Client: The target is a DUF4258 domain-containing protein from Micromonosporaceae, and the binder is a nanobody.
Target sequence: MPYRWLQIAFGVIATRGIEPHEVIQVLSSGHRRIVPAHTPEGIPLRSIWGRTATGRALIVVVRPVEGFDSVIIGARELSATQGEEFEAWENGR
Starting nanobody: EVQLVESGGGLVQAGESLRLSCAASGSIANALMVGWYRQPPGKQREGVAAIEIDGELMYAESVKGRFAISKANAKNTVYLQMNSLRPEDTAVYYCKVSRLLRSYWGQGTQVTVSS

Modelled complex:
């Protein structure tokens, strides 16, 4: 599996009402949007927008590491504005 | 369980091209990632190129513009086109298929680039 969990990420998603299996569903989706990001220190991150099996739209944040693997840092629901942007992206595919 | 068999390696001169193939015994369409890795002499194995489940392509900086990864899901095969080969590309090249529960590796194919 090309994804590993940062241990504190479990607590982060739990406070946001997100289950680990929902994060895995987004990461395993064949139709997901990749948005590059960085920490304030300049460390590259990837924001992965996708849907769970029930259609819930999430942003999963991962940190790339060696060998094309990534560490899962956290996840959250899309904002209303981001949700509209994601729907437009999905429909324009 | 998926078995992977690499082919297409060999001895070539600098500047020449090779195409590697990786035949999988099972479906690669739903793999989270498929990719090529290499182990140069005396060094650790490193990522070369990968295709994620959504079609996103990734390349090591040292091979961008020279190598191209592709796959044919109907043939359960992953390819690596290697152009403008350099002596530093000399390595054993491995295919990897990453699924949700585990990853599978091929046994490797030797690529040797002489100057």
């Amino acid at each position: 599996m090309p994804y590993r969990w940062l241990q504190i990420a479990f607590g982060v998603i739990a406070t946001r009402g997100i289950e680990p299996h929902e994060v895995i569903q987004v990461l395993s989706s064949g139709h997901r949007r990749i948005v590059p990001a960085h920490t304030p220190e300049g460390i590259p991150l990837r924001s992965i927008w996708g849907r769970t099996a029930t259609g819930r739209a999430l942003i999963v944040v991962v940190r790339p590491v060696e060998g094309f693997d990534s560490v899962i840092i956290g996840a959250r629901e899309l904002s209303a504005t981001q949700g509209e942007e994601f729907e437009a992206w999905e429909n324009g595919r | 369980e998926v078995q992977l068999v690499e082919s297409g390696g060999g001895l070539v001169q600098a500047g020449e091209s090779l195409r590697l193939s990786c035949a999988a015994s099972g479906s690669i369409a739903n793999a989270l990632m498929v990719g090529w890795y290499r182990q140069p002499p005396g060094k650790q194995r490193e990522g070369v190129a990968a295709i994620e489940i959504d079609g996103e392509l990734m390349y090591a900086e040292s091979v961008k513009g020279r190598f191209a990864i592709s796959k044919a899901n109907a043939k359960n095969t992953v390819y690596l086109q290697m152009n403008s080969l350099r002596p530093e590309d000399t390595a054993v090249y491995y295919c990897k298929v990453s699924r949700l529960l585990r990853s599978y590796w091929g046994q490797g194919t030797q690529v040797t680039v002489s100057s």
The structures and binding effects here are all computed, not measured, and may be mistaken. The first round is M33Q. What does M33 do before the change?

Consultant: M33 sits in the nanobody's CDR1 (numbering runs straight along each chain) and packs against P2 and F68 of the target. With the mutation, the design ranks higher and becomes the current lead. Q33 still rests on P2, and its side chain now hydrogen-bonds to the backbone of F68. Nearby, the binder's E56 picks up a salt bridge with the target's R46, while E52 gives up its own. A likely reason is that a polar side chain can use a backbone hydrogen bond that methionine cannot.

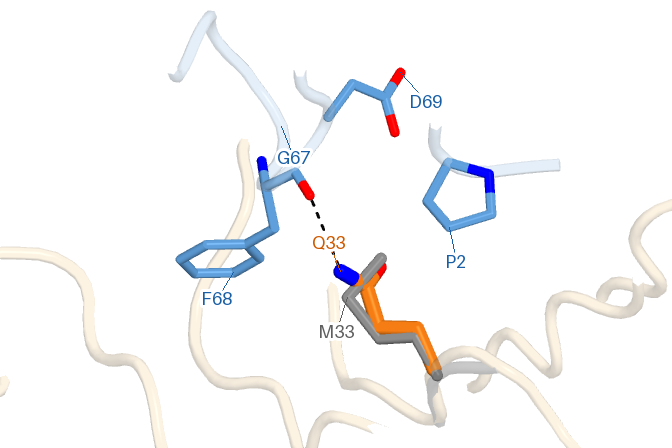
M33Q in the binder's CDR1, with the old side chain in gray, the new one in orange and target residues P2, G67, F68 and D69 in blue. The close-ups each come from a single predicted structure, whose polar contacts are dashed; some don't hold up in repeat predictions, and the text doesn't count them.

Client: Next, D54H in CDR2. What is D54 holding?

Consultant: D54 packs on the target's G30 and R32 and forms a salt bridge with R32. The mutant ranks far lower, so the M33Q design stays in front. The model finds no placement for H54 that can be trusted, so its new contacts can't be described. The probable cost is charge: aspartate is negative opposite a positive arginine, and histidine is not.

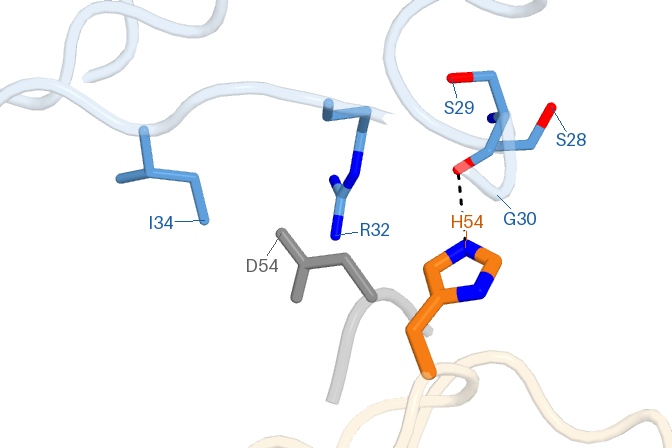
D54H in CDR2, shown with target residues S28, S29, G30, R32 and I34.

Client: Then L32M, next door to Q33 in CDR1. What does the leucine reach?

Consultant: L32 packs on P2 and S28 of the target. The methionine version ranks higher and is the new current lead. M32 keeps both of those contacts and adds M1, Y3 and L27. Methionine is long, flexible and nonpolar, which probably lets it cover more of this largely greasy patch.

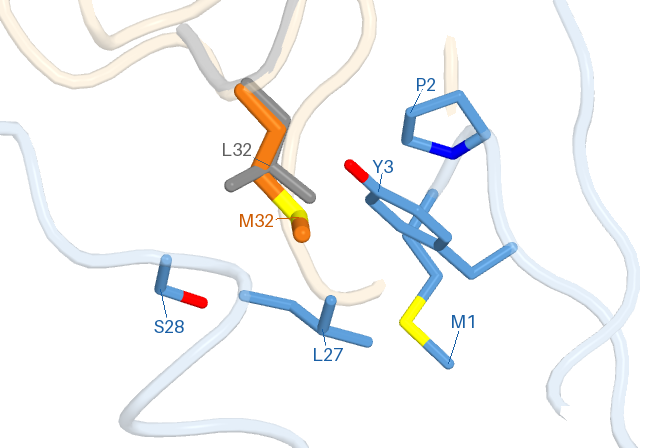
L32M in CDR1, shown with target residues M1, P2, Y3, L27 and S28.

Client: Now three mutations at once: Q33L/D54N/Y59F. What are the old residues doing?

Consultant: Q33 packs on P2 and hydrogen-bonds to the backbone of F68. D54 packs on R32 and is salt-bridged to it. Y59, in CDR2, only grazes F68. Together the changes send the design far lower, and the L32M design remains the lead. L33 keeps P2 but not the hydrogen bond, N54 touches G30 instead of R32, and F59 still just grazes F68. Other binder residues gain contacts, including salt bridges from E52 to R46 and from K96 to D69, but these don't rescue the ranking. Losing the charge at 54 is a plausible contributor, though the round can't separate the three.

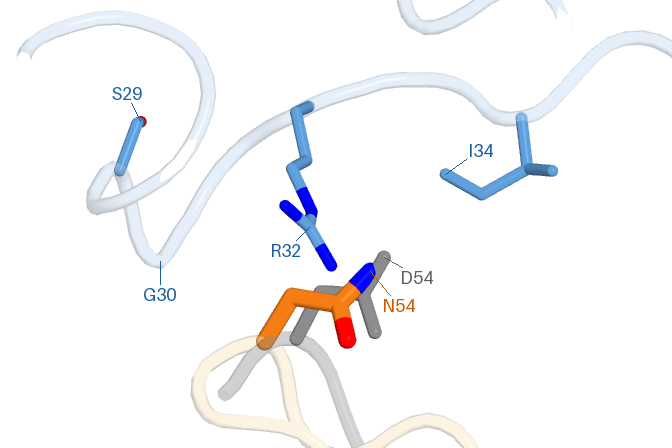
D54N in CDR2, shown with target residues S29, G30, R32 and I34.

Client: L100I, in CDR3. What does L100 contact?

Consultant: In the current lead, L100 packs on the target's I24. The isoleucine version ranks about level, so the lead does not change. I100 packs on I24 just as the leucine does. The two side chains are equal in size and equally nonpolar, which fits the lack of any real difference.

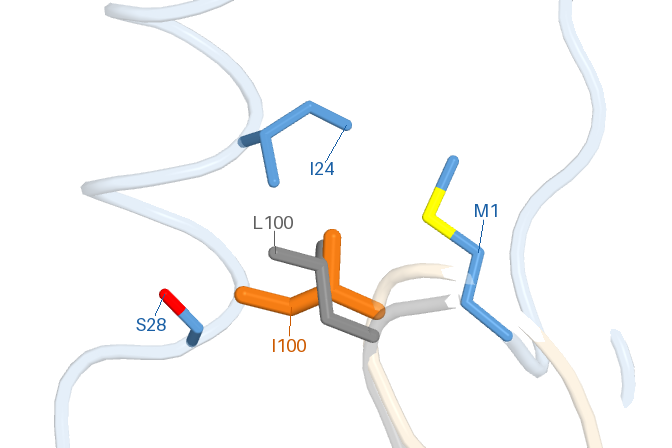
L100I in CDR3, shown with target residues M1, I24 and S28.

Client: Another triple, all in CDR2: A50F/I53T/D54E. What is there to lose?

Consultant: A50 packs on F68, I53 lies against S28, S29 and G30, and D54 keeps its contact and salt bridge with R32. The triple mutant ranks far lower, and the lead stands. None of the three new side chains gets a dependable position in the model. Phenylalanine is much bulkier than alanine and may not fit at 50, but any of the three could be responsible. In particular, the round doesn't show that glutamate at 54 fails by itself.

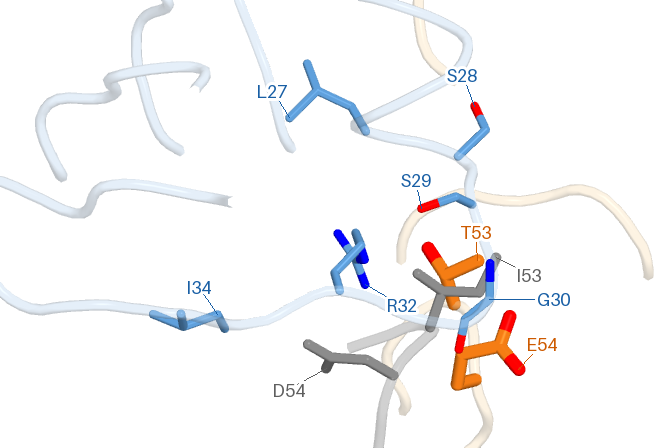
I53T and D54E in CDR2, shown with target residues L27, S28, S29, G30, R32 and I34.

Client: Next is A29S/E56N/L100V, spread over three loops. What do those positions contribute?

Consultant: A29, in CDR1, has no lasting contact with the target. E56, in CDR2, holds a salt bridge with R46, and L100 packs on I24. The combination ranks higher and takes over as the current lead. S29 still has no steady contact, N56 packs on I34, and V100 stays on I24. E52 now bridges to R46 as well as R32, and S98 in CDR3 packs on P2. Perhaps removing one of two nearby acids leaves R46 free for E52, but the gain belongs to the trio, not to any one member.

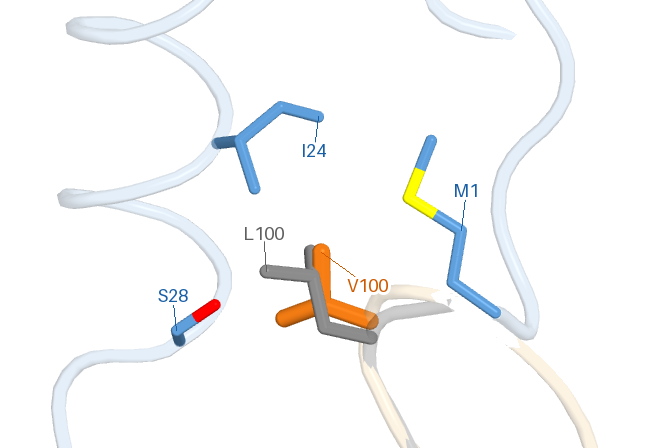
L100V in CDR3, shown with target residues M1, I24 and S28.

Client: M32E is next. What does M32 touch in this lead?

Consultant: It packs on M1, P2, Y3 and L27 of the target. With glutamate there, the design ranks far lower, and the lead is unchanged. E32 keeps P2 and gains S28, including a hydrogen bond to it, but M1, Y3 and L27 are no longer touched. A charged side chain is probably a poor match for such nonpolar surroundings, and one hydrogen bond seems not to make up for that.

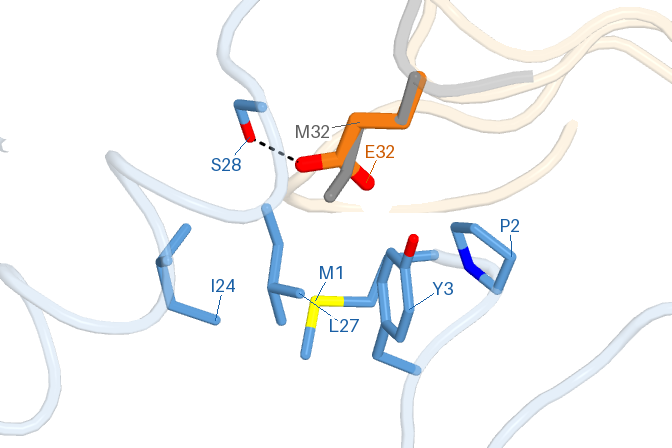
M32E in CDR1, shown with target residues M1, P2, Y3, I24, L27 and S28.

Client: Try Q33Y/I53V/Y59L. What are the starting contacts?

Consultant: Q33 now packs on P2 alone, its earlier hydrogen bond no longer being present. I53 packs on S28 and G30, and Y59 just brushes F68. The triple mutant drops far lower in the ranking, leaving the lead in place. The model gives no reliable position for Y33, V53 or L59, so the contacts can't say which change does the damage. Tyrosine's extra bulk at 33 is one possible cause.

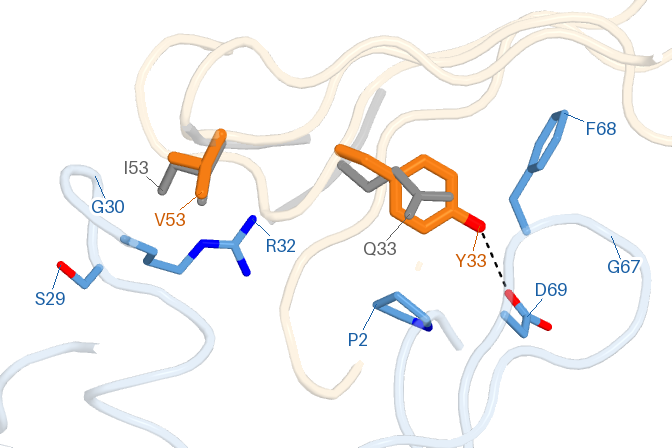
Q33Y and I53V, shown with target residues P2, S29, G30, R32, G67, F68 and D69.

Client: M32L/N56K/Y59R. What do these three do now?

Consultant: M32 covers M1, P2, Y3 and L27, N56 packs on I34, and Y59 touches F68 only lightly. This combination also ranks far lower, and the lead holds. L32 reaches P2, Y3 and S28 but not M1 or L27. K56 has only a faint contact with R46, R59 is as marginal as the tyrosine, and S103 gains a hydrogen bond to the backbone of M1. Two added positive charges near a target surface that already carries R46 may be unfavorable, though the leucine could matter too.

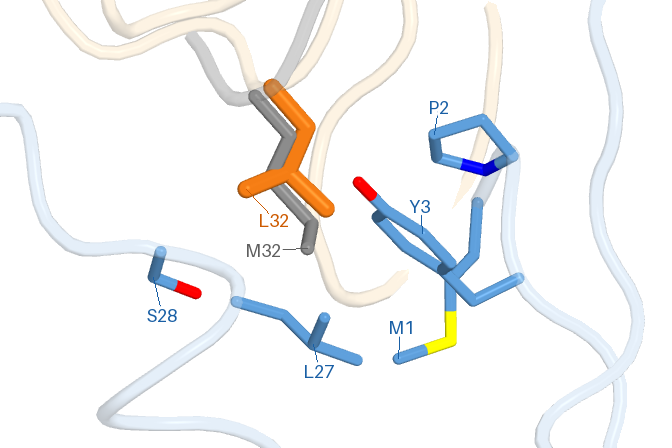
M32L in CDR1, shown with target residues M1, P2, Y3, L27 and S28.

Client: M32A/M58L/S98M comes next. Which contacts are at stake?

Consultant: M32 has its four nonpolar neighbors, M58 in CDR2 packs on F68, and S98 packs on P2. The design ranks far lower with all three changed, so it is not carried forward. None of the new side chains is placed with confidence. Alanine is too short to replace methionine's reach at 32, which may be part of the problem, but the effects of the other two can't be separated from it.

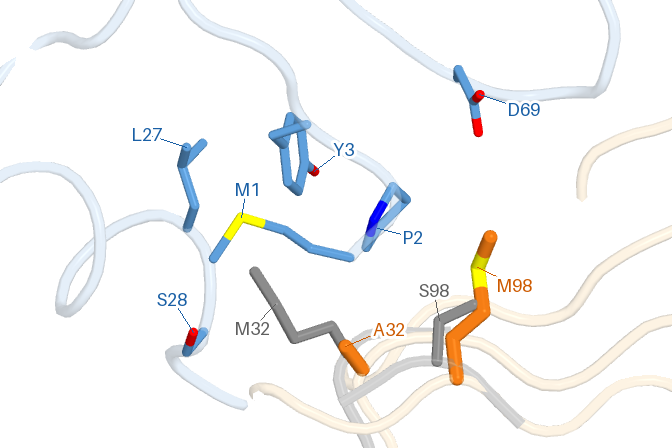
M32A and S98M, shown with target residues M1, P2, Y3, L27, S28 and D69.

Client: E52D, a single mutation in CDR2. What does E52 hold?

Consultant: It forms salt bridges with both R32 and R46. Aspartate keeps the charge, yet the design ranks far lower and the lead stays put. D52 has no steady contact with the target. M32 also loses M1, Y3 and L27, while K96 gains a salt bridge with D69. Aspartate is one carbon shorter, so it probably can't reach the two arginines from this position.

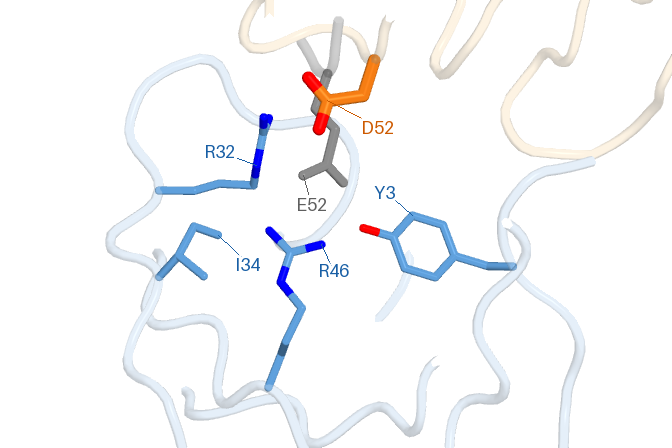
E52D in CDR2, shown with target residues Y3, R32, I34 and R46.

Client: K96A, in CDR3. Is K96 doing much?

Consultant: On paper, little: it only skims D69. Still, the alanine mutant ranks lower, and the lead is kept. A96 has no steady contact. The backbone hydrogen bond between R99 and the target's M1 disappears, while S103 gains one to M1's backbone. Losing a positive charge near an acidic residue may hurt, but such a light contact doesn't fully explain the drop.

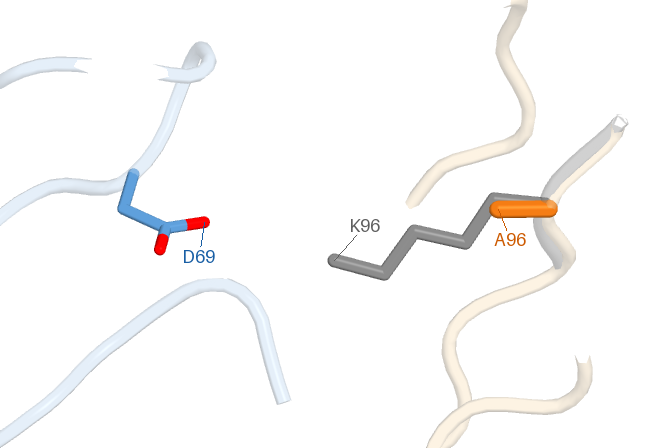
K96A in CDR3, shown with target residue D69.

Client: Y59H, this time alone. What does Y59 offer?

Consultant: Only its slight touch on F68. The histidine version ranks about level, and the lead is retained. H59 makes the same marginal contact, so this position is probably too far out on the edge for the swap to matter.

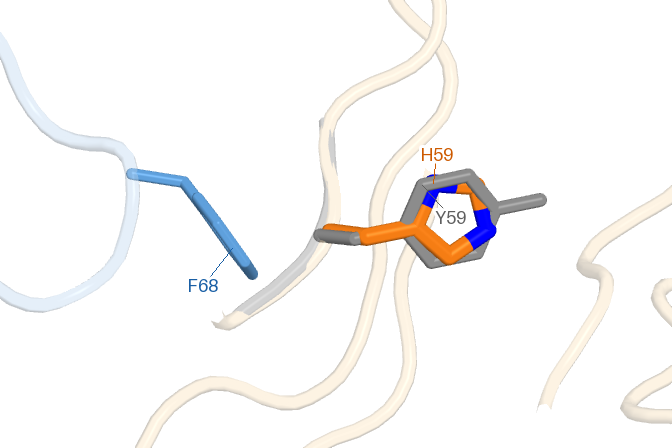
Y59H in CDR2, shown with target residue F68.

Client: Q33M puts the starting residue back at 33. What does Q33 touch at this point?

Consultant: P2 only. The methionine version ranks about level, so the current lead stays. M33 packs on both P2 and F68. Glutamine's earlier advantage seems to depend on the rest of the design: without its hydrogen bond, methionine's nonpolar contact may serve as well.

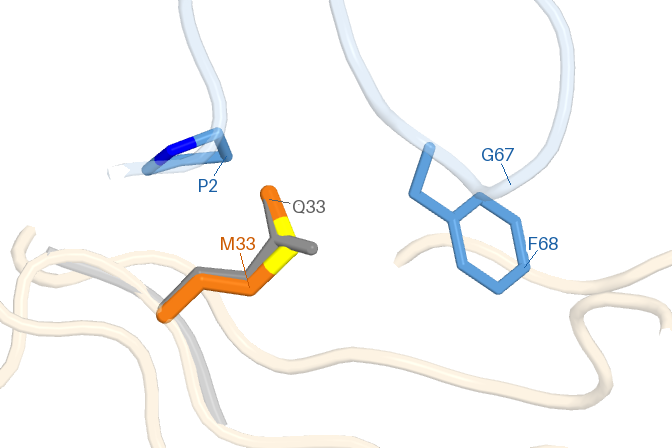
Q33M in CDR1, shown with target residues P2, G67 and F68.

Client: And M58K?

Consultant: M58 packs on F68. With lysine, the design ranks lower and the lead is unchanged. K58 still packs on F68, but it brings a positive charge close to the target's R46. Repulsion between like charges is the likely cost.

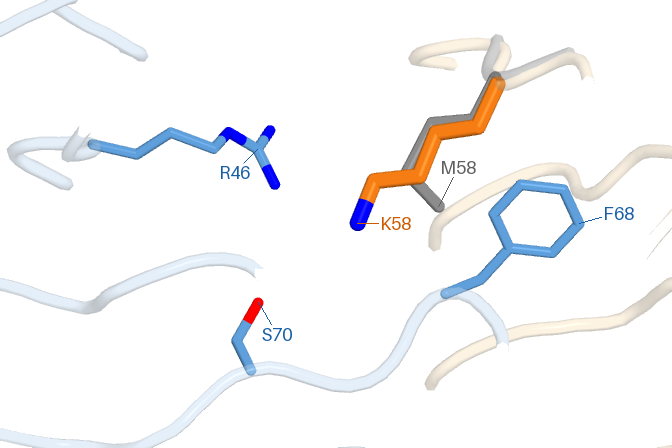
M58K in CDR2, shown with target residues R46, F68 and S70.

Client: So which design finishes on top?

Consultant: The one from the A29S/E56N/L100V round, which also carries M33Q and L32M. It is predicted to rank far higher than the starting nanobody.
Final nanobody: EVQLVESGGGLVQAGESLRLSCAASGSISNAMQVGWYRQPPGKQREGVAAIEIDGNLMYAESVKGRFAISKANAKNTVYLQMNSLRPEDTAVYYCKVSRVLRSYWGQGTQVTVSS

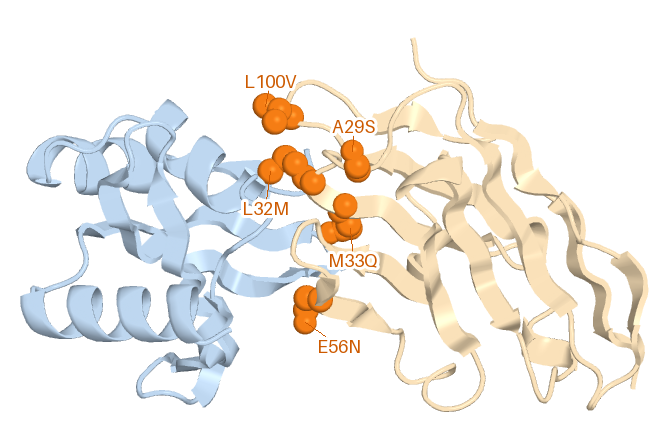
The whole final complex, with the target in pale blue, the binder in pale orange and the side chains that differ from the start as orange spheres.

Client: What does this target want from a binder?

Consultant: The predictions favor two kinds of contact. The first is acid facing the target's arginines. At 52 they favor glutamate, which reaches both R32 and R46; aspartate appears too short. At 54 they favor aspartate against R32. Histidine alone ranks far lower there, while asparagine and glutamate fail only in company.

The second is a nonpolar side chain at 32, over M1, P2, Y3 and L27. Methionine is preferred to leucine in the one direct comparison, and glutamate does badly. Position 100 suits a medium-sized aliphatic residue against I24: leucine and isoleucine rank level, and valine sits in the final design, though its own effect is untested.

Around F68, methionine at 58 is favored over lysine, and Y37 and A50 also make contact. Position 33 accepts glutamine or methionine in the final design, and 59 accepts tyrosine or histidine. K96 is worth keeping, even if the reason is unclear.

What to avoid is added positive charge near R46, a charged residue at 32, and any loss of acid facing R32. The benefit of asparagine at 56, and the harm from changes at 50, 53 and 98, come only from combined mutations, so those lessons remain tentative.